# Tracing an antibody interface on an actinomycete toxin

The target was a toxin from Actinomycetes, possibly a single domain of it, and the binder was an antibody Fv.

Target sequence: MKVHESARKHGIDPEDAIQAATWSLWIEDLDDDSPARQLRLGFDTHGRLLETVVLVFDSGNELVIHAMPARPQMLDLLP

Starting heavy chain (HC) and light chain (LC): VH: QVQLVQSGAEVKKPGSSVKVSCKASGGTSEDYKTSWVRQAPGQGLEYLGYIDAEIGLPNYNEKFKGRVTITADKSTSTAYMELSSLRSEDTAVYYCARREYENLIITRREKVWGQGTMVTVSS VL: DVVMTQSPLSLPVTLGQPASISCRSSQSVVRSNGNNLLNWFQQRPGQSPRRLIYKASNRDSGVPDRFSGSGSGTDFTLKISRVEAEDVGVYYCMQTRHMPATFGQGTKLEIK

Folding the sequences together gives this model.
Amino acid sequence: MKVHESARKHGIDPEDAIQAATWSLWIEDLDDDSPARQLRLGFDTHGRLLETVVLVFDSGNELVIHAMPARPQMLDLLP
Amino acid sequence: QVQLVQSGAEVKKPGSSVKVSCKASGGTSEDYKTSWVRQAPGQGLEYLGYIDAEIGLPNYNEKFKGRVTITADKSTSTAYMELSSLRSEDTAVYYCARREYENLIITRREKVWGQGTMVTVSS
Amino acid sequence: DVVMTQSPLSLPVTLGQPASISCRSSQSVVRSNGNNLLNWFQQRPGQSPRRLIYKASNRDSGVPDRFSGSGSGTDFTLKISRVEAEDVGVYYCMQTRHMPATFGQGTKLEIK
Repeated sequence: MKVHESARKHGIDPEDAIQAATWSLWIEDLDDDSPARQLRLGFDTHGRLLETVVLVFDSGNELVIHAMPARPQMLDLLP
Repeated sequence: QVQLVQSGAEVKKPGSSVKVSCKASGGTSEDYKTSWVRQAPGQGLEYLGYIDAEIGLPNYNEKFKGRVTITADKSTSTAYMELSSLRSEDTAVYYCARREYENLIITRREKVWGQGTMVTVSS
Repeated sequence: DVVMTQSPLSLPVTLGQPASISCRSSQSVVRSNGNNLLNWFQQRPGQSPRRLIYKASNRDSGVPDRFSGSGSGTDFTLKISRVEAEDVGVYYCMQTRHMPATFGQGTKLEIK
């Protein structure tokens, strides 16, 4: 899994984005195209809930293109 | 509703290049994907590739690799497709299609298509 | 590339009668979440393509309910329950599971 420069605009370290995206509690497809574009919710290495957007290519390679502290509305997606 | 307006028809000589523009109006998102498809006269549809405007990452159909360049200008909400080393078999109507991602958690359910741009390659 | 094969390629139909178009892919178009990434498009004469069906069976907004899609994996069908004059055109299936996206050859629907 790699982190694109666009995922750094909210000050999230790549290691925290990778942790949250790899061990996510919630995954939702944002479209019906390839590569898959997924919203993921997961905790970073500091225990913060992050929302990330991940591209999943046909090869299985993954690219994080967005990462930020989860907005309050994202909490409604969790049990 | 987003609307896509493409640049006008072009007549080109073999070996030259063409650049087709696709401008969005009514769109509010900077996070979008623009795809390009062509249709030769009396023929079916063929996919050229796309660009993700958020990351500036293009991806091309390998058949056109080395001849096609797809770009996006977020400031004008315009995507471009450039095809080089034109041949007579590149004569086609070229379409753009765009999907927008609103608030990163909402996707549009349908792509919006441009009106098409006829490119004729003849000597 | 994933090859999409449509049948028939020419479909003359009497107004008010049903029509059925088959699409078969050379590879599965199912994503790991179970979604079939198979679309159906209509292209009326002189117009841009219009998506009718996405994810094999979901109608797009504004598409009449006489259009329906079914199938999974590699075998898909578009049905029109009662053909109307405005349905004349070419119909394409398209897979978006594998890059590049690929289209079927098209099925030309005509009124007898």

Binder residues are marked HC or LC, and all others belong to the target. Numbering is sequential along each chain and follows no antibody scheme.

The site included an acidic stretch of the target, Asp29, Asp31, Asp32 and Asp33, followed by Ser34, Pro35 and Arg37. The starting binder met this stretch with several lysines and arginines, while its heavy chain also reached target His4, Ile65, His66 and Met74. All structures and binding outcomes here were predicted from modeled complexes, not measured. Each variant was made from the best design so far, called the parent sequence.

## Variant 1

HC Leu57 to Lys with LC Tyr54 to Ser, set against the parent sequence, gave a predicted tie. HC Leu57 in CDR-H2 had only grazed target Phe57, and lysine found no lasting partner. LC position 54, in the framework, brushed target Asp32 with either side chain. Little was at stake in these contacts, and the parent sequence stayed.

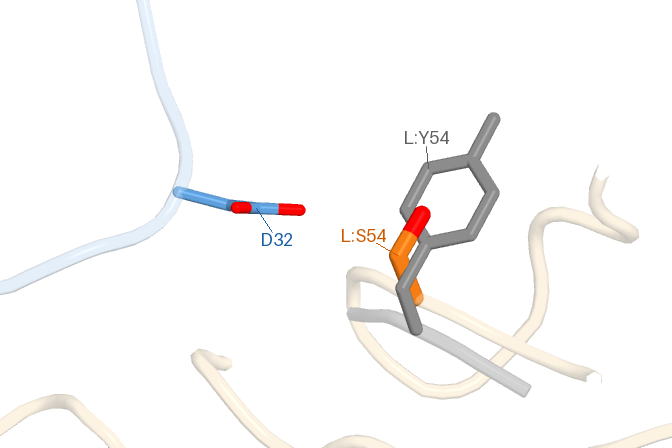
LC Tyr54 to Ser beside target Asp32, with the old side chain gray, the new one orange and the target blue. Throughout, dashed lines are the polar contacts of just the one model drawn; the text follows the consensus of the predictions, so the two can differ.

## Variant 2

For HC Asp52 to Leu with HC Ile105 to Gly, the model predicted improved binding. In CDR-H2, HC position 52 exchanged a salt bridge to target Arg37 for packing against Pro35, whose nonpolar ring suits leucine. In CDR-H3, HC position 105 gave up target Met74 and formed a backbone hydrogen bond to Arg37, perhaps helped by glycine's flexibility.

Nearby, HC Lys33 gained a hydrogen bond to the target Ser34 backbone, and HC Arg99 moved a salt bridge from target Asp33 to Asp31. Neither mutation could be credited alone, and both were carried forward.

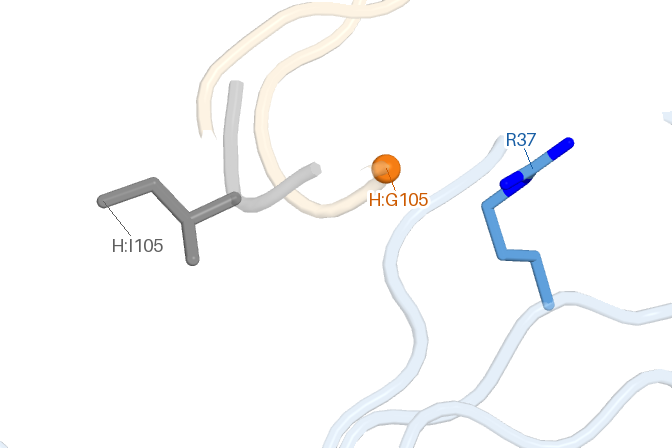
HC Ile105 to Gly near target Arg37, with the old binder laid onto the new pose.

## Variant 3

The binder bearing HC Asp31 to His and LC Asn33 to His was predicted to stick better than the parent sequence. HC Asp31 in CDR-H1 had already lost its original salt bridge to target Arg37, and histidine made no stable contact either. In CDR-L1, LC Asn33 had hydrogen-bonded to and packed against target Asp29, which histidine did not. HC Arg99 also lost its bridge to target Asp31.

These contacts did not explain the gain, although removing a negative charge might help against an acidic site. Both histidines entered the parent sequence.

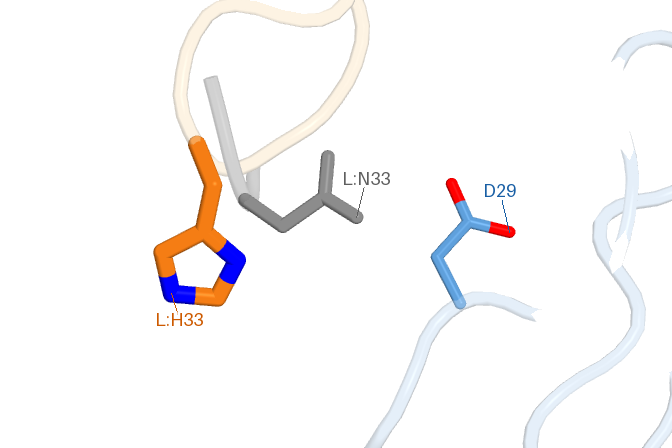
LC Asn33 to His beside target Asp29.

## Variant 4

Following HC Lys33 to Val and HC Arg99 to Leu, the modeled complex showed severely impaired binding. HC Lys33 in CDR-H1 had paired with target Asp33 and hydrogen-bonded to the Ser34 backbone, while HC Arg99 in CDR-H3 had paired with target Asp32. Their replacements made only glancing contacts. Nonpolar side chains cannot compensate a carboxylate for the water it sheds on binding, which probably explained the loss. Both mutations were dropped.

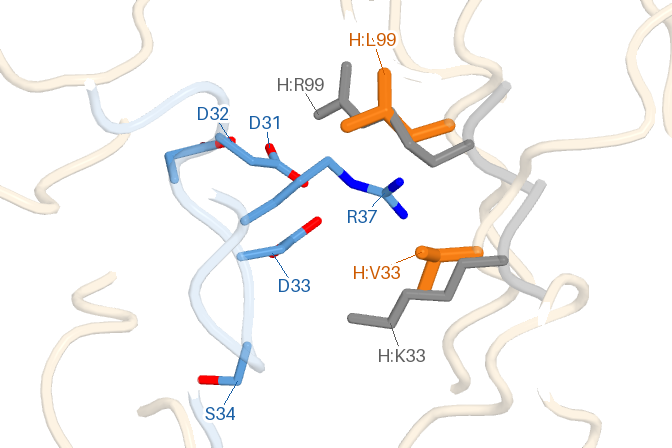
HC Lys33 to Val and HC Arg99 to Leu among target Asp31, Asp32, Asp33, Ser34 and Arg37.

## Variant 5

Against the parent sequence, HC Arg99 to Tyr with LC Thr96 to Arg lost heavily on predicted binding. Tyrosine replaced the salt bridge to target Asp32 with a hydrogen bond and lay against Asp33. In CDR-L3, LC Arg96 gained a salt bridge to target Asp33 but gave up threonine's backbone-mediated hydrogen bonds with Asp32 and Ser34. A new charge pair apparently could not replace that close fit, and the variant was set aside.

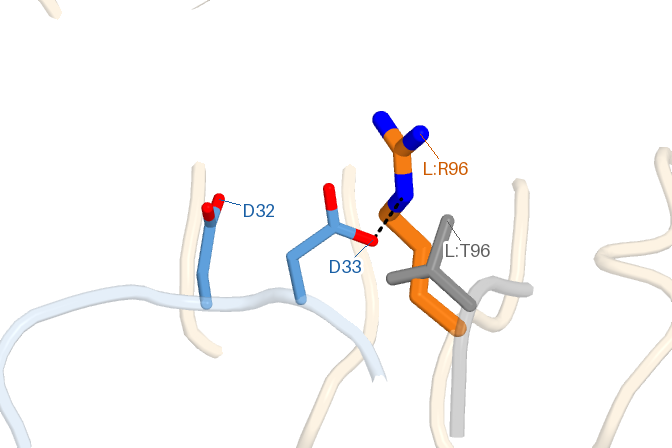
LC Thr96 to Arg beside target Asp32 and Asp33.

## Variant 6

HC Arg108 to Lys with LC Asn35 to Asp, versus the parent sequence, was a computed tie. HC Arg108 in CDR-H3 had formed a salt bridge to target Asp32 and a hydrogen bond to the Leu30 backbone, whereas lysine only skimmed that loop. LC Asp35 in CDR-L1 turned a faint contact with target Asp29 into a meeting of like charges.

Both changes looked unfavorable, so the contacts explained the tie poorly, though a regained bridge from HC Arg99 to target Asp31 may have compensated. Neither was kept.

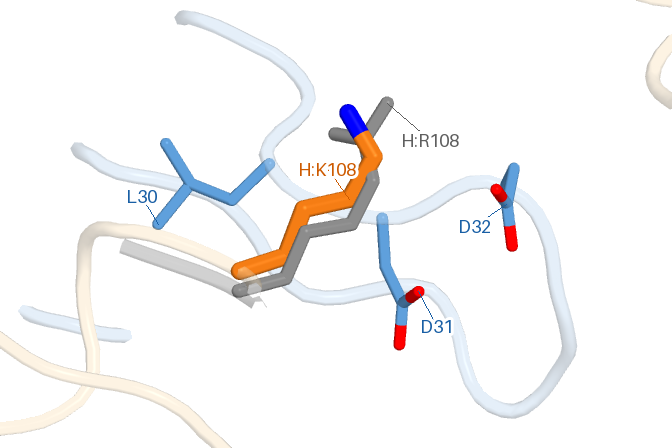
HC Arg108 to Lys near target Leu30, Asp31 and Asp32.

## Variant 7

The model's output for HC Leu104 to Lys with LC Arg97 to His was essentially unaltered binding. In CDR-H3, HC Lys104 kept leucine's packing against target His66 and also reached His10. In CDR-L3, LC His97 lost arginine's salt bridge to target Asp58 and its backbone hydrogen bond to Ser34. Gain and loss may have canceled, or both may have been small. The parent sequence stood.

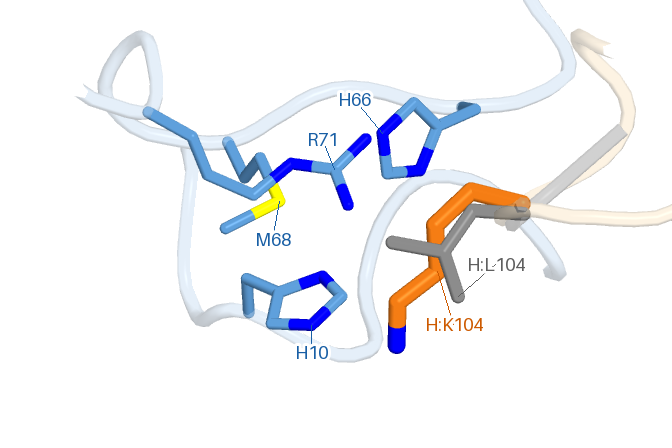
HC Leu104 to Lys among target His10, His66, Met68 and Arg71.

## Variant 8

The binder bearing HC Ile55 to Asn and HC Ile106 to Val was expected to stick less well than the parent sequence. HC Ile55 in CDR-H2 had rested on target His4 and Ile65. Asparagine touched His4 and Leu63, but lost Ile65 and a backbone hydrogen bond to His4. In CDR-H3, HC Val106 kept target Leu30 while trading Val53 for Leu39. Both mutations reduced nonpolar bulk against largely hydrophobic partners, a plausible cause of the decline, and neither was retained.

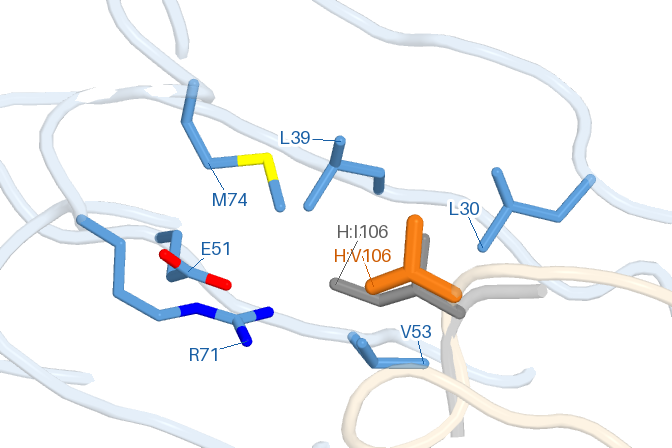
HC Ile106 to Val with surrounding target residues, including Leu30, Leu39 and Val53.

## Variant 9

After HC Tyr50 to Phe and HC Gly105 to Trp, the complex showed weaker predicted binding. HC Phe50 in CDR-H2 preserved the packing against target Pro35. HC Trp105 reached target Leu39, Arg71 and Met74 but lost the backbone hydrogen bond to Arg37. Meanwhile, HC Leu52, HC Asn103 and HC Ile106 lost contacts with target Pro35, Arg71 and Leu30, respectively. The bulky indole may have displaced its neighbors, though the missing tyrosine hydroxyl could also have mattered. The pair was discarded.

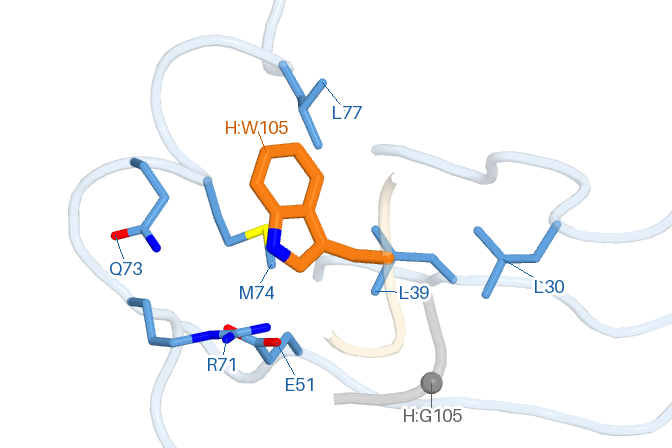
HC Gly105 to Trp near target Leu39, Arg71 and Met74, with the old binder laid onto the new pose.

## Variant 10

Against the parent sequence, HC Tyr50 to Phe with LC Leu37 to Pro was predicted to lose by a wide margin. Phenylalanine again stayed on target Pro35. In CDR-L1, proline lost most of leucine's contact with target Asp32, and LC Arg31 lost its salt bridge to target Asp29 and its hydrogen bond to the Asp31 backbone. Proline restricts the backbone and may have distorted CDR-L1, but its effect was not isolated. The parent sequence remained.

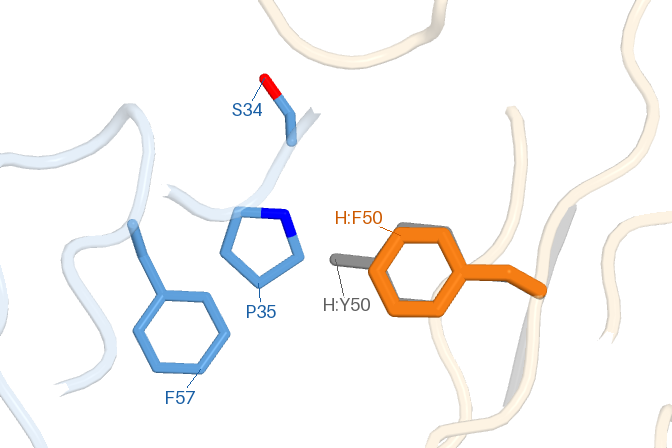
HC Tyr50 to Phe beside target Ser34, Pro35 and Phe57.

## Variant 11

Comparing HC Tyr101 to His plus HC Arg108 to Asn with the parent sequence gave the parent a large predicted advantage. In CDR-H3, histidine preserved tyrosine's hydrogen bond to target Asp31 and its packing against Asp31 and Arg37. Asparagine lost arginine's bonds to target Leu30 and Asp32, and HC Asn103 and HC Gly105 lost their hydrogen bonds to the target too.

Variant 6 had lost the same arginine bonds and still tied. The cost here may therefore have come from removing the charge altogether, from the smaller ring, or from both. Neither mutation advanced.

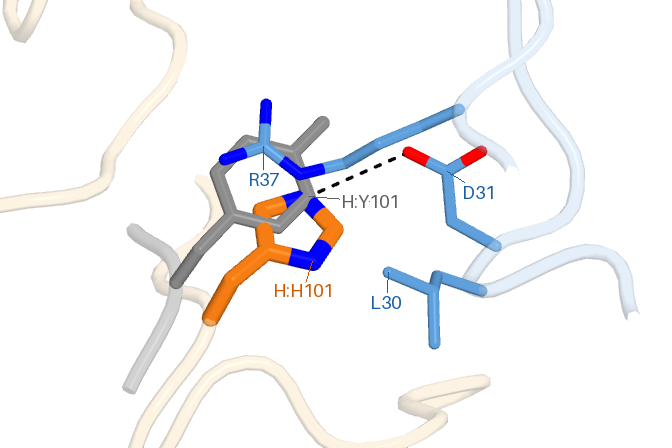
HC Tyr101 to His near target Leu30, Asp31 and Arg37.

## Variant 12

For HC Tyr101 to Asp with LC Arg31 to Thr, the model returned greatly impaired binding. HC Asp101 lost tyrosine's hold on target Asp31 and Arg37, perhaps being too short and repelled by the acidic loop. LC Arg31 had paired with target Asp29, bonded to the Asp31 and Asp33 backbones and leaned on Ala36. Threonine managed only a hydrogen bond to Asp29. Both chains thus lost contacts on the same stretch, and the variant was dropped.

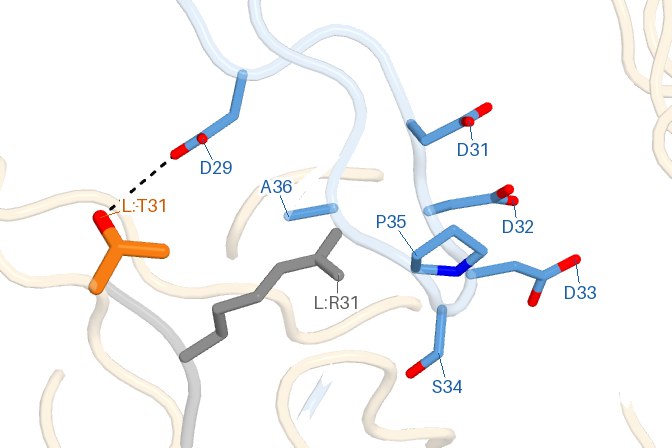
LC Arg31 to Thr beside target Asp29 and the stretch from Asp31 to Ala36.

## Variant 13

The binder bearing HC Lys33 to Arg and HC Leu104 to Phe was predicted to hold the target better than the parent sequence. HC Arg33 kept the salt bridge to target Asp33 and the hydrogen bond to the Ser34 backbone, and added packing against Asp33. Where leucine had met only target His66, HC Phe104 also reached His10, Met68 and Arg71.

A broad aromatic ring suits histidine, methionine and arginine neighbors. Each mutation extended an existing interaction, so either could have helped, and both were carried forward.

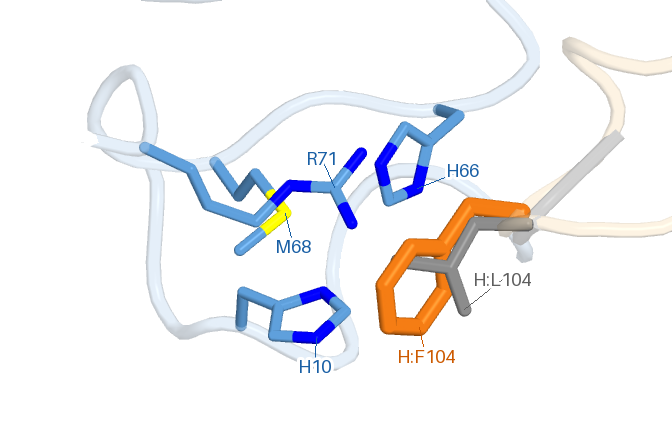
HC Leu104 to Phe among target His10, His66, Met68 and Arg71.

## Variant 14

Following HC Tyr101 to Gln and LC Ser32 to Arg, the complex showed much poorer computed binding. Glutamine stayed against target Arg37 but lost Asp31, and HC Phe104 left target His10, Met68 and Arg71. In CDR-L1, LC Arg32 reached target Ile27, where serine had only brushed Asp29. The tyrosine may have helped position CDR-H3 as well as contacting the target. The parent sequence was retained.

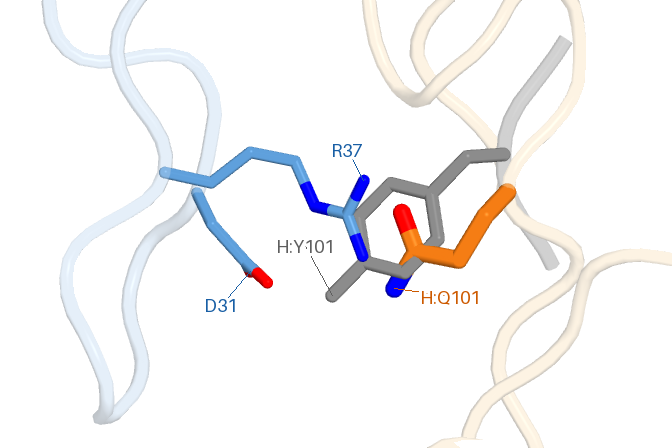
HC Tyr101 to Gln beside target Asp31 and Arg37.

## Variant 15

Against the parent sequence, HC Arg33 to His with HC Tyr50 to Leu fell far behind in predicted binding. Histidine, shorter and mostly neutral, offered target Asp33 a hydrogen bond in place of a salt bridge and lost the Ser34 bond. Leucine scarcely reached target Pro35, where the aromatic ring had packed. LC Thr96 and LC Arg97 also lost backbone hydrogen bonds to target Ser34, suggesting a wider loosening. Both mutations were rejected.

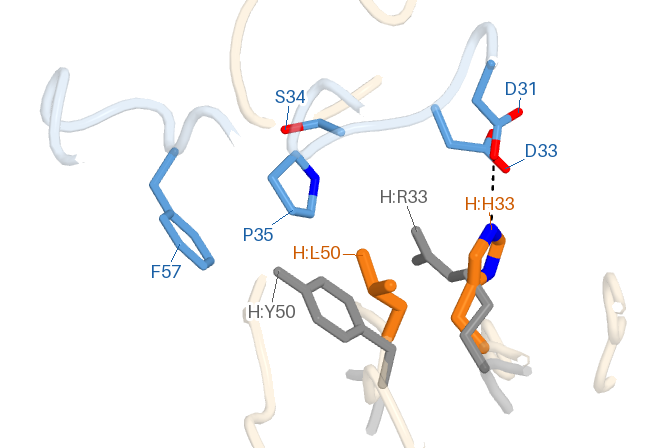
HC Arg33 to His and HC Tyr50 to Leu near target Asp33, Ser34 and Pro35.

## Variant 16

HC Tyr101 to Glu with HC Ile106 to Phe, versus the parent sequence, left the parent far ahead in the prediction. Glutamate lost target Asp31 and Arg37, plausibly through charge repulsion and loss of the ring. HC Phe106 left isoleucine's patch of target Leu30, Leu39 and Val53 for Gln73, Met74 and Leu77. HC Phe104 and HC Gly105 lost contacts as well, suggesting that CDR-H3 had shifted. Neither mutation was kept.

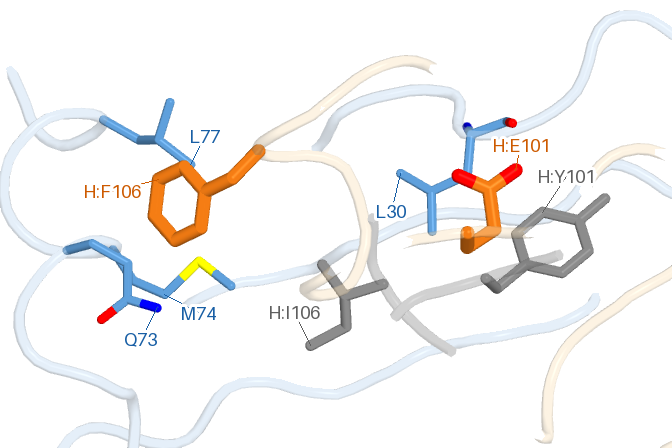
HC Ile106 to Phe and HC Tyr101 to Glu with target Leu30, Gln73, Met74 and Leu77, the old binder laid onto the new pose.

## Variant 17

Modeling HC Phe104 to Tyr with HC Arg108 to Lys gave about the same predicted binding. Tyrosine kept the ring's partners and added target Lys9, while lysine again gave up the bonds to target Leu30 and Asp32. As in variant 6, a nearby positive charge may have been enough at HC position 108. The parent sequence was unchanged.

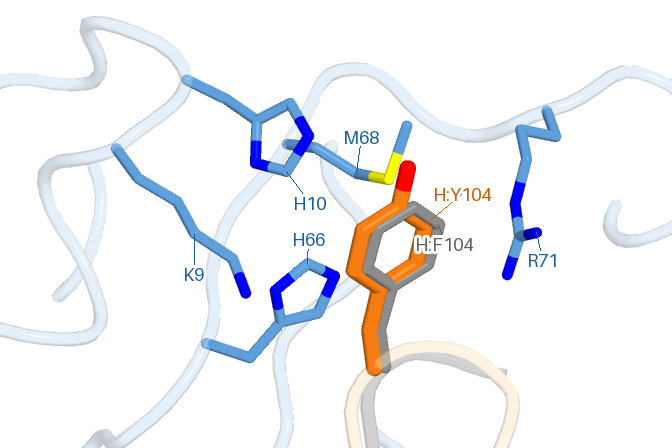
HC Phe104 to Tyr among target Lys9, His10, His66, Met68 and Arg71.

## Variant 18

The binder bearing HC Arg33 to Asn and LC Tyr54 to His was expected to stick more weakly than the parent sequence. Asparagine lost the bonds to target Asp33 and Ser34 and merely grazed Arg37. LC His54 made fuller contact with target Asp32 than tyrosine had, but this apparently could not offset the missing charge pair. The variant was set aside.

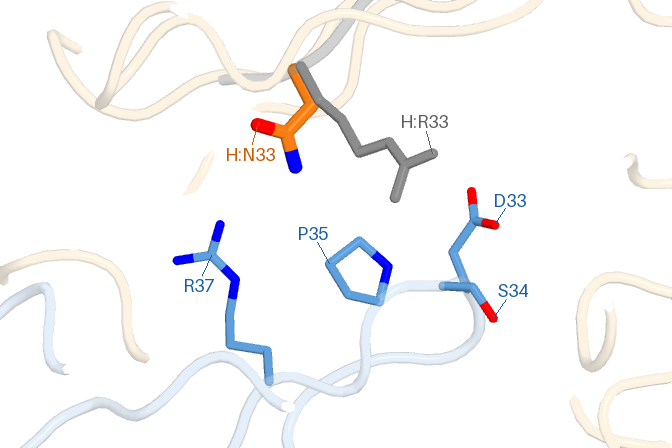
HC Arg33 to Asn near target Asp33, Ser34, Pro35 and Arg37.

## The final design and what the target wants

Variant 13 was the best overall, with far better predicted binding than the start and a confidently modeled interface. It carried HC Asp31 to His, HC Lys33 to Arg, HC Asp52 to Leu, HC Leu104 to Phe, HC Ile105 to Gly and LC Asn33 to His.

Final sequence: VH: QVQLVQSGAEVKKPGSSVKVSCKASGGTSEHYRTSWVRQAPGQGLEYLGYILAEIGLPNYNEKFKGRVTITADKSTSTAYMELSSLRSEDTAVYYCARREYENFGITRREKVWGQGTMVTVSS VL: DVVMTQSPLSLPVTLGQPASISCRSSQSVVRSHGNNLLNWFQQRPGQSPRRLIYKASNRDSGVPDRFSGSGSGTDFTLKISRVEAEDVGVYYCMQTRHMPATFGQGTKLEIK

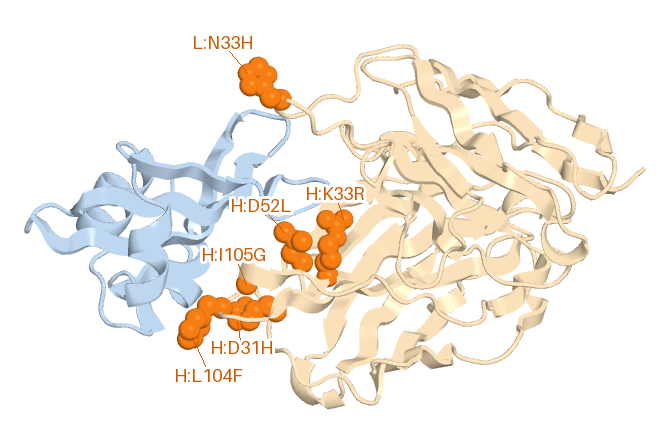
The final complex, with the target pale blue, the binder pale orange and side chains that differ from the start as orange spheres.

Because mutations came in pairs, preferences at single positions remained inferences. Around the target's acidic stretch, the predictions favored long, positively charged side chains: HC Arg33, HC Arg99, LC Arg31, and arginine or lysine at HC position 108. They also favored keeping LC Thr96 and LC Leu37 against that loop, and HC Tyr101 against target Asp31 and Arg37.

Elsewhere, they favored well-fitted packing. HC Tyr50 and HC Leu52 covered target Pro35, HC Ile55 met target His4 and Ile65, and HC Ile106 sat on target Leu30, Leu39 and Val53. Phenylalanine or tyrosine at HC position 104 suited the patch around target His66, with a small, flexible HC Gly105 beside it.

The predictions argued against neutral residues at HC positions 33 and 99, proline at LC position 37, large aromatic rings at HC positions 105 and 106, and every replacement tried for HC Tyr50 or HC Tyr101. Overall, they favored a binder that held the acidic loop with positive charges and added packing without dislodging CDR-H3.